A cysteine in an exposed loop marks this site on a heavy-metal-associated domain-containing protein from an Actinomycetes bacterium. It belongs to the Cys-x-x-Cys motif typical of such domains, and the binder directed at it is an antibody Fv.

Target sequence: MSDVFSVADMTCGHCKTTVENAVSSLDGVRSAEVNLEAKTVTVNHDETVDSTSIVGAIEDAGYQVA

Starting Fv: VH: QVQLVQSGAEVKKPGASVKVSCKASGYDITDYDMNWVRQAPGQGLEWMGNINHNNGNTNYNEKFKNRVTMTRDTSTSTVYMELSSLRSEDTAVYYCARQEGQSFDYWGQGTLVTVSS VL: DIVMTQSPDSLAVSLGERATINCKSSQSVLGKYAKINLLTWYQQKPGQPPKLLIYWGSTRASGVPDRFSGSGSGTDFTLTISSLQAEDVAVYYCQNYERNRFTFGGGTKVEIK

Structure prediction before any mutation:
Amino acid sequence: MSDVFSVADMTCGHCKTTVENAVSSLDGVRSAEVNLEAKTVTVNHDETVDSTSIVGAIEDAGYQVA
Amino acid sequence: QVQLVQSGAEVKKPGASVKVSCKASGYDITDYDMNWVRQAPGQGLEWMGNINHNNGNTNYNEKFKNRVTMTRDTSTSTVYMELSSLRSEDTAVYYCARQEGQSFDYWGQGTLVTVSS
Amino acid sequence: DIVMTQSPDSLAVSLGERATINCKSSQSVLGKYAKINLLTWYQQKPGQPPKLLIYWGSTRASGVPDRFSGSGSGTDFTLTISSLQAEDVAVYYCQNYERNRFTFGGGTKVEIK
């Protein structure tokens, strides 16, 4: 499964690493890729991971999902 | 270069209000939350609240929520913190600080507010 | 709310010696969803605003010398200065982030012995 999240406050390369690491720490996430130009996080995951958990991980890292 | 420049020191009487400004340069203030932190003389740091970069919504520390107002003017890249009903224990240096994730990566120089009769 | 307790309140360390600062939280600072420690260290030199030093418990911010290291997990965290320099005289603060709220420790003053 692949979901895309909008995170407007990602403005630097540091943000990319921080958010990718936070989301990838979830069991069942296969990959997380930040696009700094689009301000998006693309998450490839299995069915055991829901969007609430992905949003929660991004917000744990200190960023706000739109 | 990211820079946060705050307004000058203020002397106030008890019961008055103070409004401190924080002018940002080197980045777009609609991309990062802004926080306010105060430090009483010889004391530690105390978080007061923040203003959301996206929609301007505020989130205040419960201790201050009835007396603090945070606002912004995106056209001048300036964030404001106003504290009302001042008391002597509000004497402190007030800092604005840019939020990057869960940390504050750039801080203003601080504004001393002295509350005395 | 989380209470952040630092120890000691102050310490004096000889130049070139190790300084160790502790920060303890009343509950785990591990993210509810992400498996990261929501713990930050700041350095505040006399007359200056605080400066970001370490985030996620152990990651140095850009430009921070290698002699600064953070360690720990959950509720117990340590900031170590492996070889104290004169410019390291400062007050050090830990900070927790939780659900768009921030809590600072009381600070630890580091002085040259």
């Amino acid at each position: 499964m692949s979901d895309v999240f909008s995170v407007a406050d990602m403005t630097c390369g540091h943000c990319k690493t921080t958010v990718e690491n936070a989301v990838s720490s979830l069991d069942g996430v296969r990959s997380a890729e930040v696009n700094l130009e689009a301000k998006t996080v693309t998450v490839n995951h299995d069915e055991t991971v829901d969007s609430t958990s992905i949003v929660g991980a991004i917000e744990d890292a200190g960023y706000q999902v739109a | 270069q990211v820079q946060l420049v705050q307004s000058g020191a203020e002397v106030k009487k008890p019961g008055a209000s103070v409004k401190v400004s924080c002018k940002a340069s080197g980045y777009d203030i609609t991309d990062y939350d802004m926080n306010w932190v105060r430090q009483a003389p010889g004391q530690g740091l105390e978080w007061m609240g923040n203003i959301n970069h996206n929609n301007g919504n505020t989130n205040y520390n419960e201790k201050f929520k009835n007396r603090v107002t945070m606002t912004r003017d995106t056209s001048t890249s300036t964030v404001y913190m106003e504290l009302s009903s001042l008391r002597s224990e509000d004497t402190a240096v007030y800092y604005c600080a840019r939020q990057e994730g869960q940390s504050f990566d750039y801080w203003g120089q601080g504004t001393l507010v002295t509350v005395s009769s | 709310d989380i209470v952040m307790t630092q120890s000691p309140d102050s310490l004096a360390v000889s130049l070139g010696e190790r300084a160790t600062i502790n920060c303890k939280s009343s509950q785990s600072v591990l993210g509810k969803y992400a498996k990261i420690n929501l713990l930050t260290w700041y350095q505040q030199k006399p007359g200056q605003p605080p400066k970001l030093l370490i985030y996620w418990g152990s990651t140095r911010a850009s430009g921070v010398p290698d002699r600064f290291s953070g360690s720990g997990s959950g509720t117990d965290f340590t900031l170590t200065i492996s070889s104290l320099q004169a410019e390291d005289v400062a007050v050090y603060y830990c900070q927790n982030y939780e659900r768009n709220r921030f809590t600072f420790g009381g600070g630890t003053k580091v002085e040259i012995k």

All structures and outcomes here are computed predictions for the interface, and none is measured. Numbering is sequential along each chain. Binder residues are labelled heavy or light, and unlabelled residues belong to the target.

Initially, the heavy chain meets the target's Asp9–Thr11 loop and Tyr63, while light CDR-L1 lies along the helix bearing Asp60. Each design is compared with the reference, the best design up to that point.

## Design 1: light A34S

Light Ala34 in CDR-L1 rests against Ala22, Ala57 and Asp60, and its backbone hydrogen-bonds to Asp60. With serine here, predicted affinity decreases. No reliable binding mode emerges, so new contacts cannot be assigned, but a hydroxyl may be poorly suited to a niche lined by alanines.

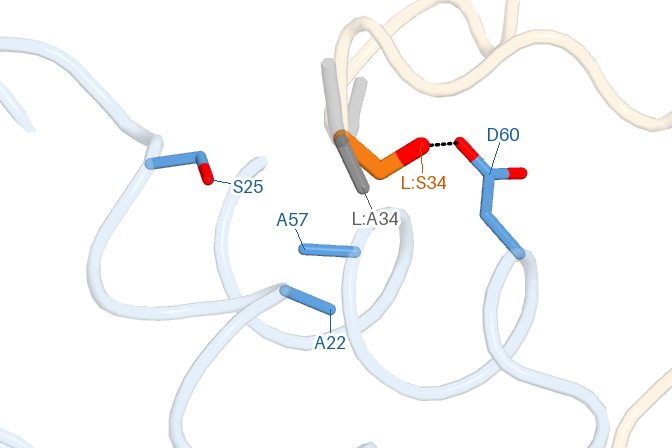
Light A34S is shown near Ala22, Ser25, Ala57 and Asp60, with the old side chain gray, the new one orange and target residues blue. In every panel, a dashed line is a polar contact in that particular model; some don't hold up in repeat predictions, and the text doesn't count them.

## Design 2: heavy Q99R

Heavy Gln99 in CDR-H3 only grazes Gly62. Arginine outperforms it in silico, and this design becomes the reference. Heavy Arg99 hydrogen-bonds to the Gly62 backbone and lies against Gln64, which also gains a hydrogen bond from heavy Asp33. The longer, cationic side chain probably helps by reaching a backbone carbonyl on this acidic target.

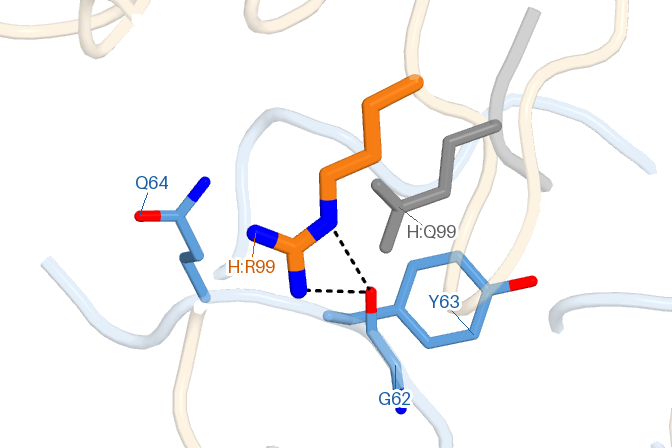
Heavy Q99R is shown with Gly62, Tyr63 and Gln64.

## Design 3: heavy Q102P/light I36F

Heavy Gln102 in CDR-H3 skims Asp60, Ala61 and Gly62, while light Ile36 in CDR-L1 contacts Ala22 and Ala61. Predicted affinity increases, and both mutations are carried forward.

Heavy Pro102 settles against Gly62, and light Phe36 spans Thr18, Ala22, Asp60 and Ala61. Heavy Arg99 gains a salt bridge to Asp9, and heavy Glu100 a hydrogen bond to the Thr11 backbone. Proline may stiffen its loop while the aromatic ring covers more of the two helices, but their contributions cannot be separated.

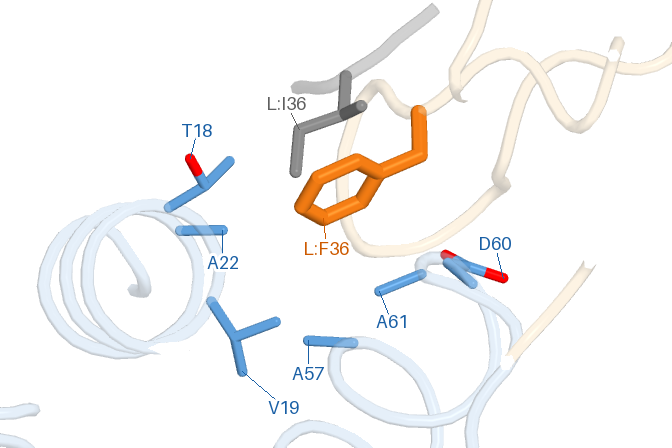
Light I36F is shown among Thr18, Val19, Ala22, Ala57, Asp60 and Ala61.

## Design 4: heavy D31S/P102M

Heavy Asp31 in CDR-H1 lies at the fringe of Ala8, Asp9 and Lys39, and heavy Pro102 sits on Gly62. The pair is predicted to be severely damaging. Both new residues make only glancing contact, and the heavy Arg99–Asp9 salt bridge and the bond from heavy Glu100 to the Thr11 backbone disappear. A looser CDR-H3 could explain this, although the serine may share responsibility.

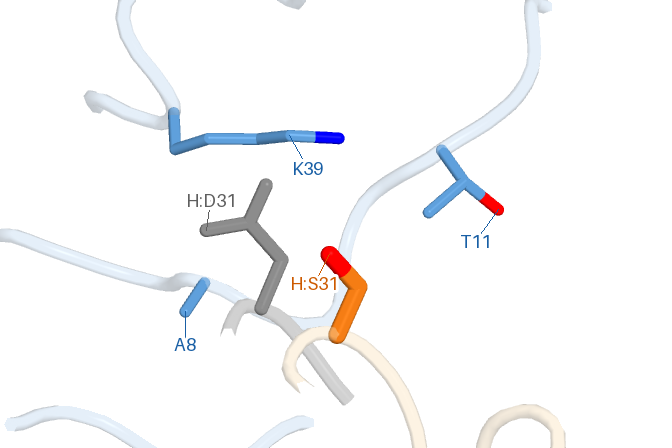
Heavy D31S is shown beside Ala8, Thr11 and Lys39.

## Design 5: light G31A

Light Gly31 in CDR-L1 makes marginal contact with Asp60. On adding a methyl group, predicted affinity decreases sharply. The alanine presses on Asp60, light Phe36 loses that residue, and heavy Glu100 loses its hydrogen bonds to Thr11. Even a small side chain here may shift how the whole Fv sits.

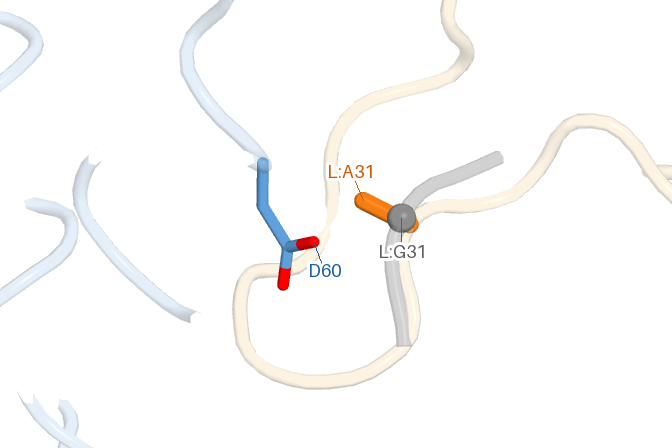
Light G31A is shown next to Asp60.

## Design 6: light Y97W

Light Tyr97 in CDR-L3 lies over Gly62. Tryptophan underperforms in silico. It keeps Gly62 and reaches Gln64, but heavy Asp33 and heavy Arg99 lose contacts with Gln64, suggesting that the larger ring displaces useful neighbours.

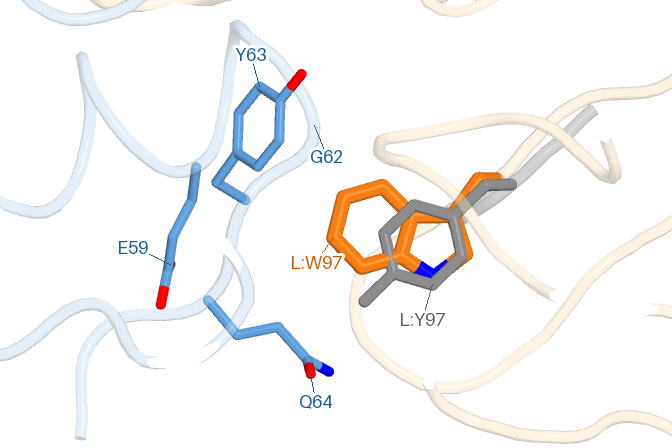
Light Y97W is shown with Glu59, Gly62, Tyr63 and Gln64.

## Design 7: heavy P102T/light A34V

Heavy Pro102 contacts Gly62, while light Ala34 touches Ala57 and bonds to Asp60 through its backbone. Predicted affinity decreases greatly. Light Val34 keeps those contacts and adds packing against Ala22 and Asp60, but heavy Thr102 hardly engages the target, and the Asp9 salt bridge breaks. The resemblance to design 4 points toward the lost proline, though neither design isolates it.

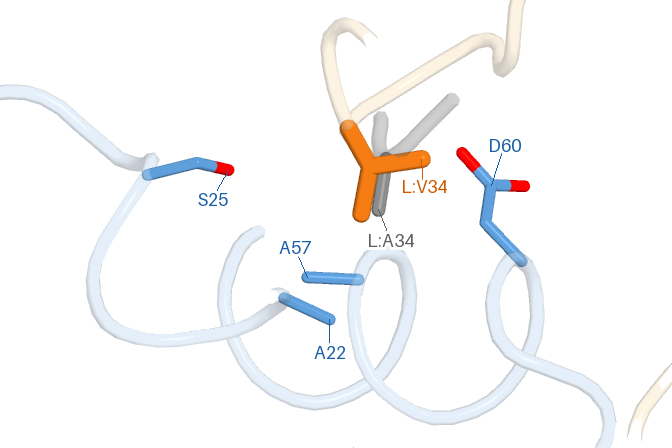
Light A34V is shown with Ala22, Ser25, Ala57 and Asp60.

## Design 8: heavy D33Q

Heavy Asp33 in CDR-H1 hydrogen-bonds to Gln64, and in the starting structure it lies close to the like-charged Asp9. Glutamine is predicted to be advantageous, giving a new reference.

The backbone of heavy Gln33 bonds to Asp9, heavy Arg98 bonds to Thr11, and heavy Glu100 reaches the Cys12 backbone. Heavy Arg99 trades its salt bridge for packing against Asp9. Removing a negative charge plausibly lets the heavy chain settle closer to this acidic loop.

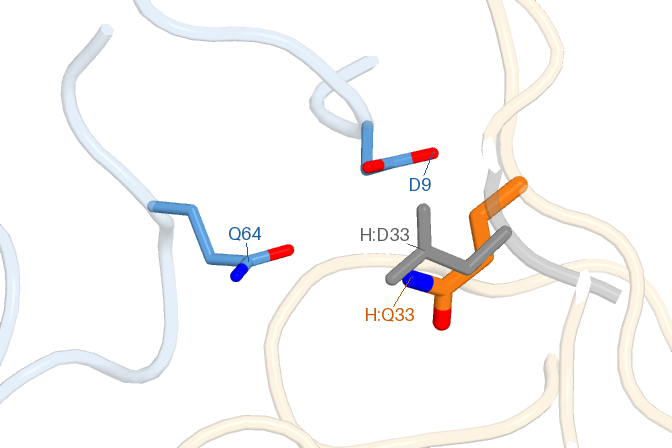
Heavy D33Q is shown with Asp9 and Gln64.

## Design 9: heavy E100I/G101K

In CDR-H3, heavy Glu100 touches Met10 and hydrogen-bonds to the Thr11 and Cys12 backbone and to the Thr11 and Tyr63 side chains. Heavy Gly101 makes a main-chain hydrogen bond with Asp9. The double mutant underperforms badly in silico and has no dependable pose. Isoleucine cannot reproduce the carboxylate's bonds, and lysine may crowd the loop, so either could contribute.

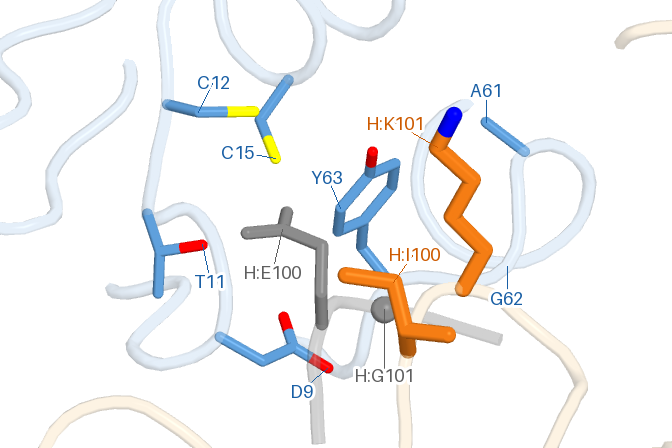
Heavy E100I/G101K is shown with Asp9, Thr11, Cys12, Cys15, Ala61, Gly62 and Tyr63.

## Design 10: light L38H

Light Leu38 in CDR-L1 covers Asp60, Ala61 and Gly62 at the end of the helix. Histidine is predicted to be highly damaging. It hydrogen-bonds to the Asp60 backbone but gives up Ala61 and Gly62, and heavy Gln33 loses its bond to Asp9. A polar ring seems a poor substitute for aliphatic packing over these small residues.

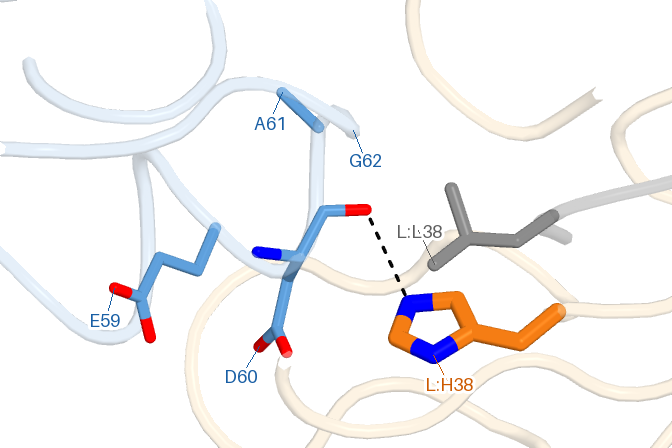
Light L38H is shown with Glu59, Asp60, Ala61 and Gly62.

## Design 11: heavy Q33R/light G31T

Heavy Gln33 bonds to Asp9 through its backbone, and light Gly31 just brushes Asp60. Predicted affinity decreases steeply. Heavy Arg33 keeps the backbone bond and adds one to Gln64, while light Thr31 pushes against Asp60 and light Leu38 loses its hold on the helix end. Given design 5, threonine is the likelier cause, but the arginine is not tested alone.

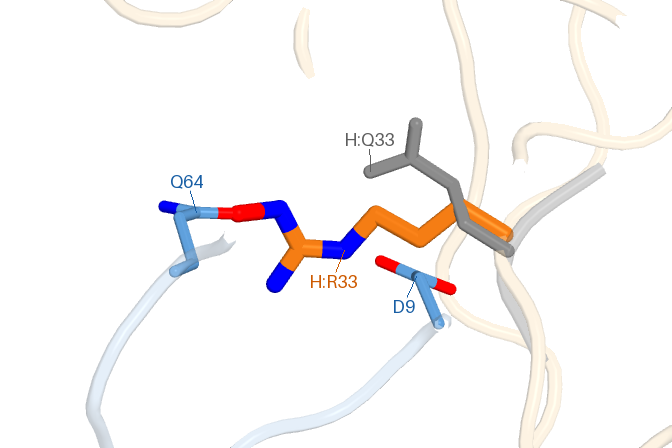
Heavy Q33R is shown with Asp9 and Gln64.

## Design 12: heavy E100Y

Heavy Glu100 links Met10, Thr11, Cys12 and Tyr63. With tyrosine in its place, the design underperforms by a wide margin in silico, and its placement on the target is uncertain. A bulky phenol probably cannot mimic a compact carboxylate accepting hydrogen bonds from the loop.

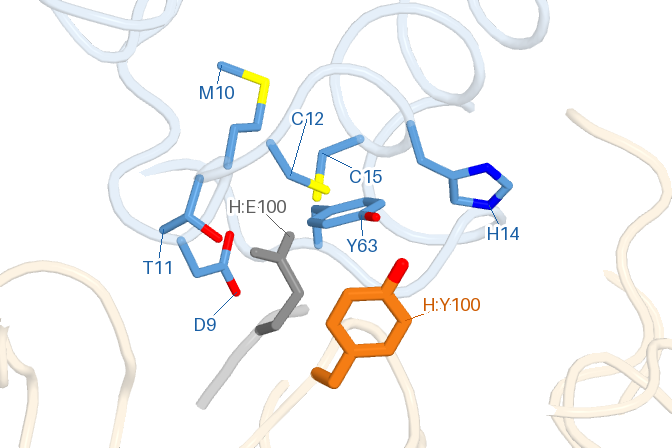
Heavy E100Y is shown with Asp9, Met10, Thr11, Cys12, His14, Cys15 and Tyr63.

## Design 13: light Y97T

The ring of light Tyr97 rests on Gly62. Threonine is predicted to be damaging. It makes no consistent target contact, and the heavy Gln33–Asp9 and heavy Arg98–Thr11 bonds are lost. Together with design 6, this suggests that tyrosine is long enough to reach Gly62 without intruding on Gln64.

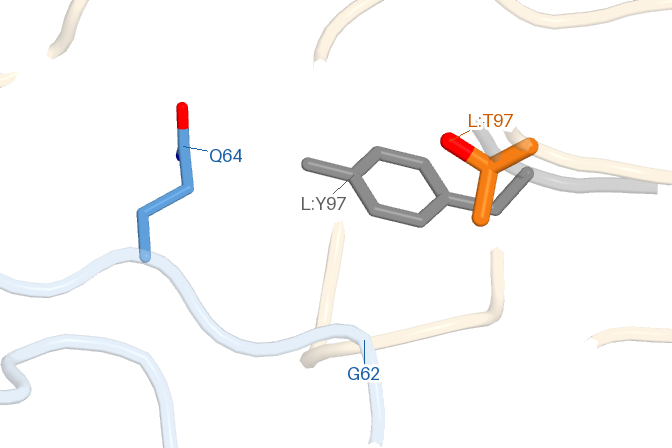
Light Y97T is shown with Gly62 and Gln64.

## Design 14: light F36I/L38F

Light Phe36 bridges Thr18, Ala22, Asp60 and Ala61, while light Leu38 covers Asp60 through Gly62. When the aromatic ring moves from one position to the other, predicted affinity decreases substantially. No trustworthy complex is obtained. Reduced coverage at light 36 and crowding at light 38 are both possible causes.

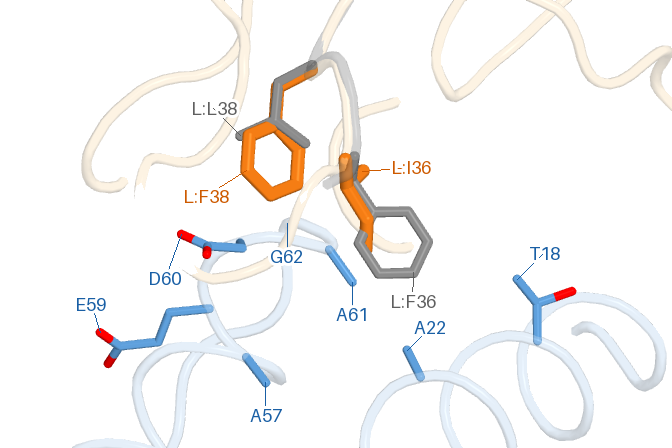
Light F36I/L38F is laid onto the reference pose, with Thr18, Ala22, Ala57, Glu59, Asp60, Ala61 and Gly62.

## Design 15: heavy G101P

Heavy Gly101 pairs with Asp9 backbone to backbone. Proline is predicted to be tolerated, with essentially no change, and the reference is kept. The main-chain bond goes, but the ring contacts Asp9 and Tyr63, heavy His53 bonds to the Ala8 backbone, and heavy Arg99 regains its salt bridge. These gains appear to offset the losses.

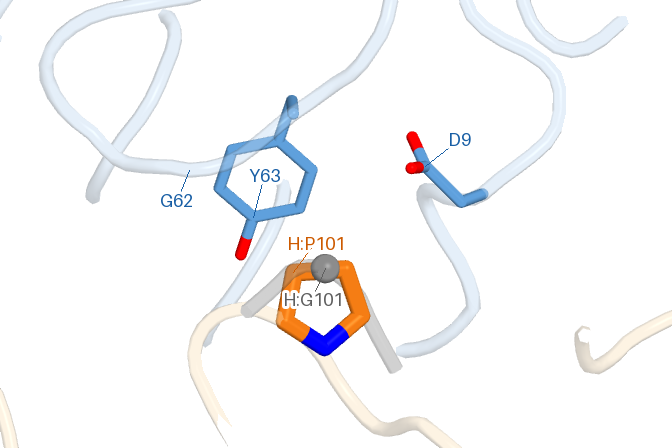
Heavy G101P is shown with Asp9, Gly62 and Tyr63.

## Design 16: heavy E100I

Heavy Glu100, which bonds to Thr11, Cys12 and Tyr63, is here replaced with heavy Gly101 left intact. The mutation is predicted to be strongly damaging. Isoleucine contacts only Cys15, and hydrophobic packing apparently cannot replace the polar network. This mutation thus suffices for a large predicted loss without the lysine of design 9.

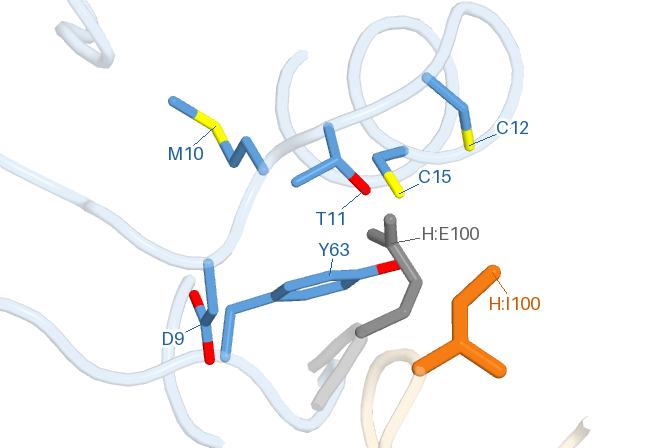
Heavy E100I is shown with Asp9, Met10, Thr11, Cys12, Cys15 and Tyr63.

## Final design and site preferences

The best design overall is design 8, carrying heavy D33Q/Q99R/Q102P and light I36F. It far outperforms the starting Fv in silico, and its interface is predicted with confidence.

Final Fv: VH: QVQLVQSGAEVKKPGASVKVSCKASGYDITDYQMNWVRQAPGQGLEWMGNINHNNGNTNYNEKFKNRVTMTRDTSTSTVYMELSSLRSEDTAVYYCARREGPSFDYWGQGTLVTVSS VL: DIVMTQSPDSLAVSLGERATINCKSSQSVLGKYAKFNLLTWYQQKPGQPPKLLIYWGSTRASGVPDRFSGSGSGTDFTLTISSLQAEDVAVYYCQNYERNRFTFGGGTKVEIK

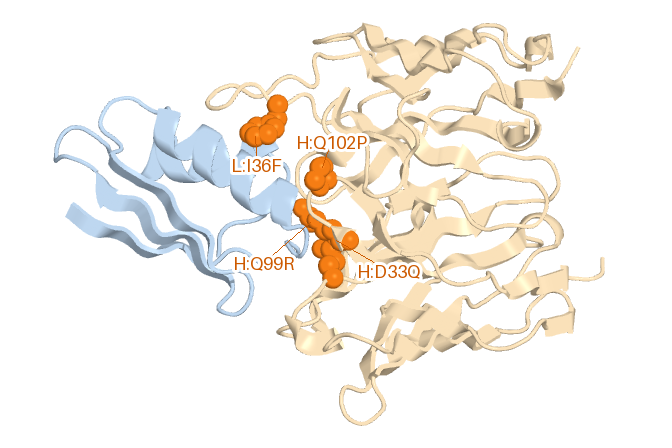
The final complex is shown with the target pale blue, the binder pale orange and side chains that differ from the start as orange spheres.

At the cysteine loop and nearby Tyr63, the predictions favor hydrogen bonding: a glutamate at heavy 100 for Thr11, Cys12 and Tyr63, an arginine at heavy 99 for Gly62 and Gln64, and neutral glutamine over aspartate at heavy 33 near Asp9. Heavy 101 accepts glycine or proline.

Along the helices and over Gly62, they favor closely fitted packing from light Leu38 and light Tyr97, with light Phe36 and heavy Pro102 supported as a pair. Light Gly31 and light Ala34 are best kept small, in a loop whose backbone at light 32 to 34 holds Asp60.

The predictions disfavor hydrophobic or aromatic replacements at heavy 100, a side chain at light 31, polar residues at light 34 or 38, and a larger or smaller residue at light 97. An added local contact is seldom favored when it disturbs the heavy chain's hold on the Asp9–Cys12 loop.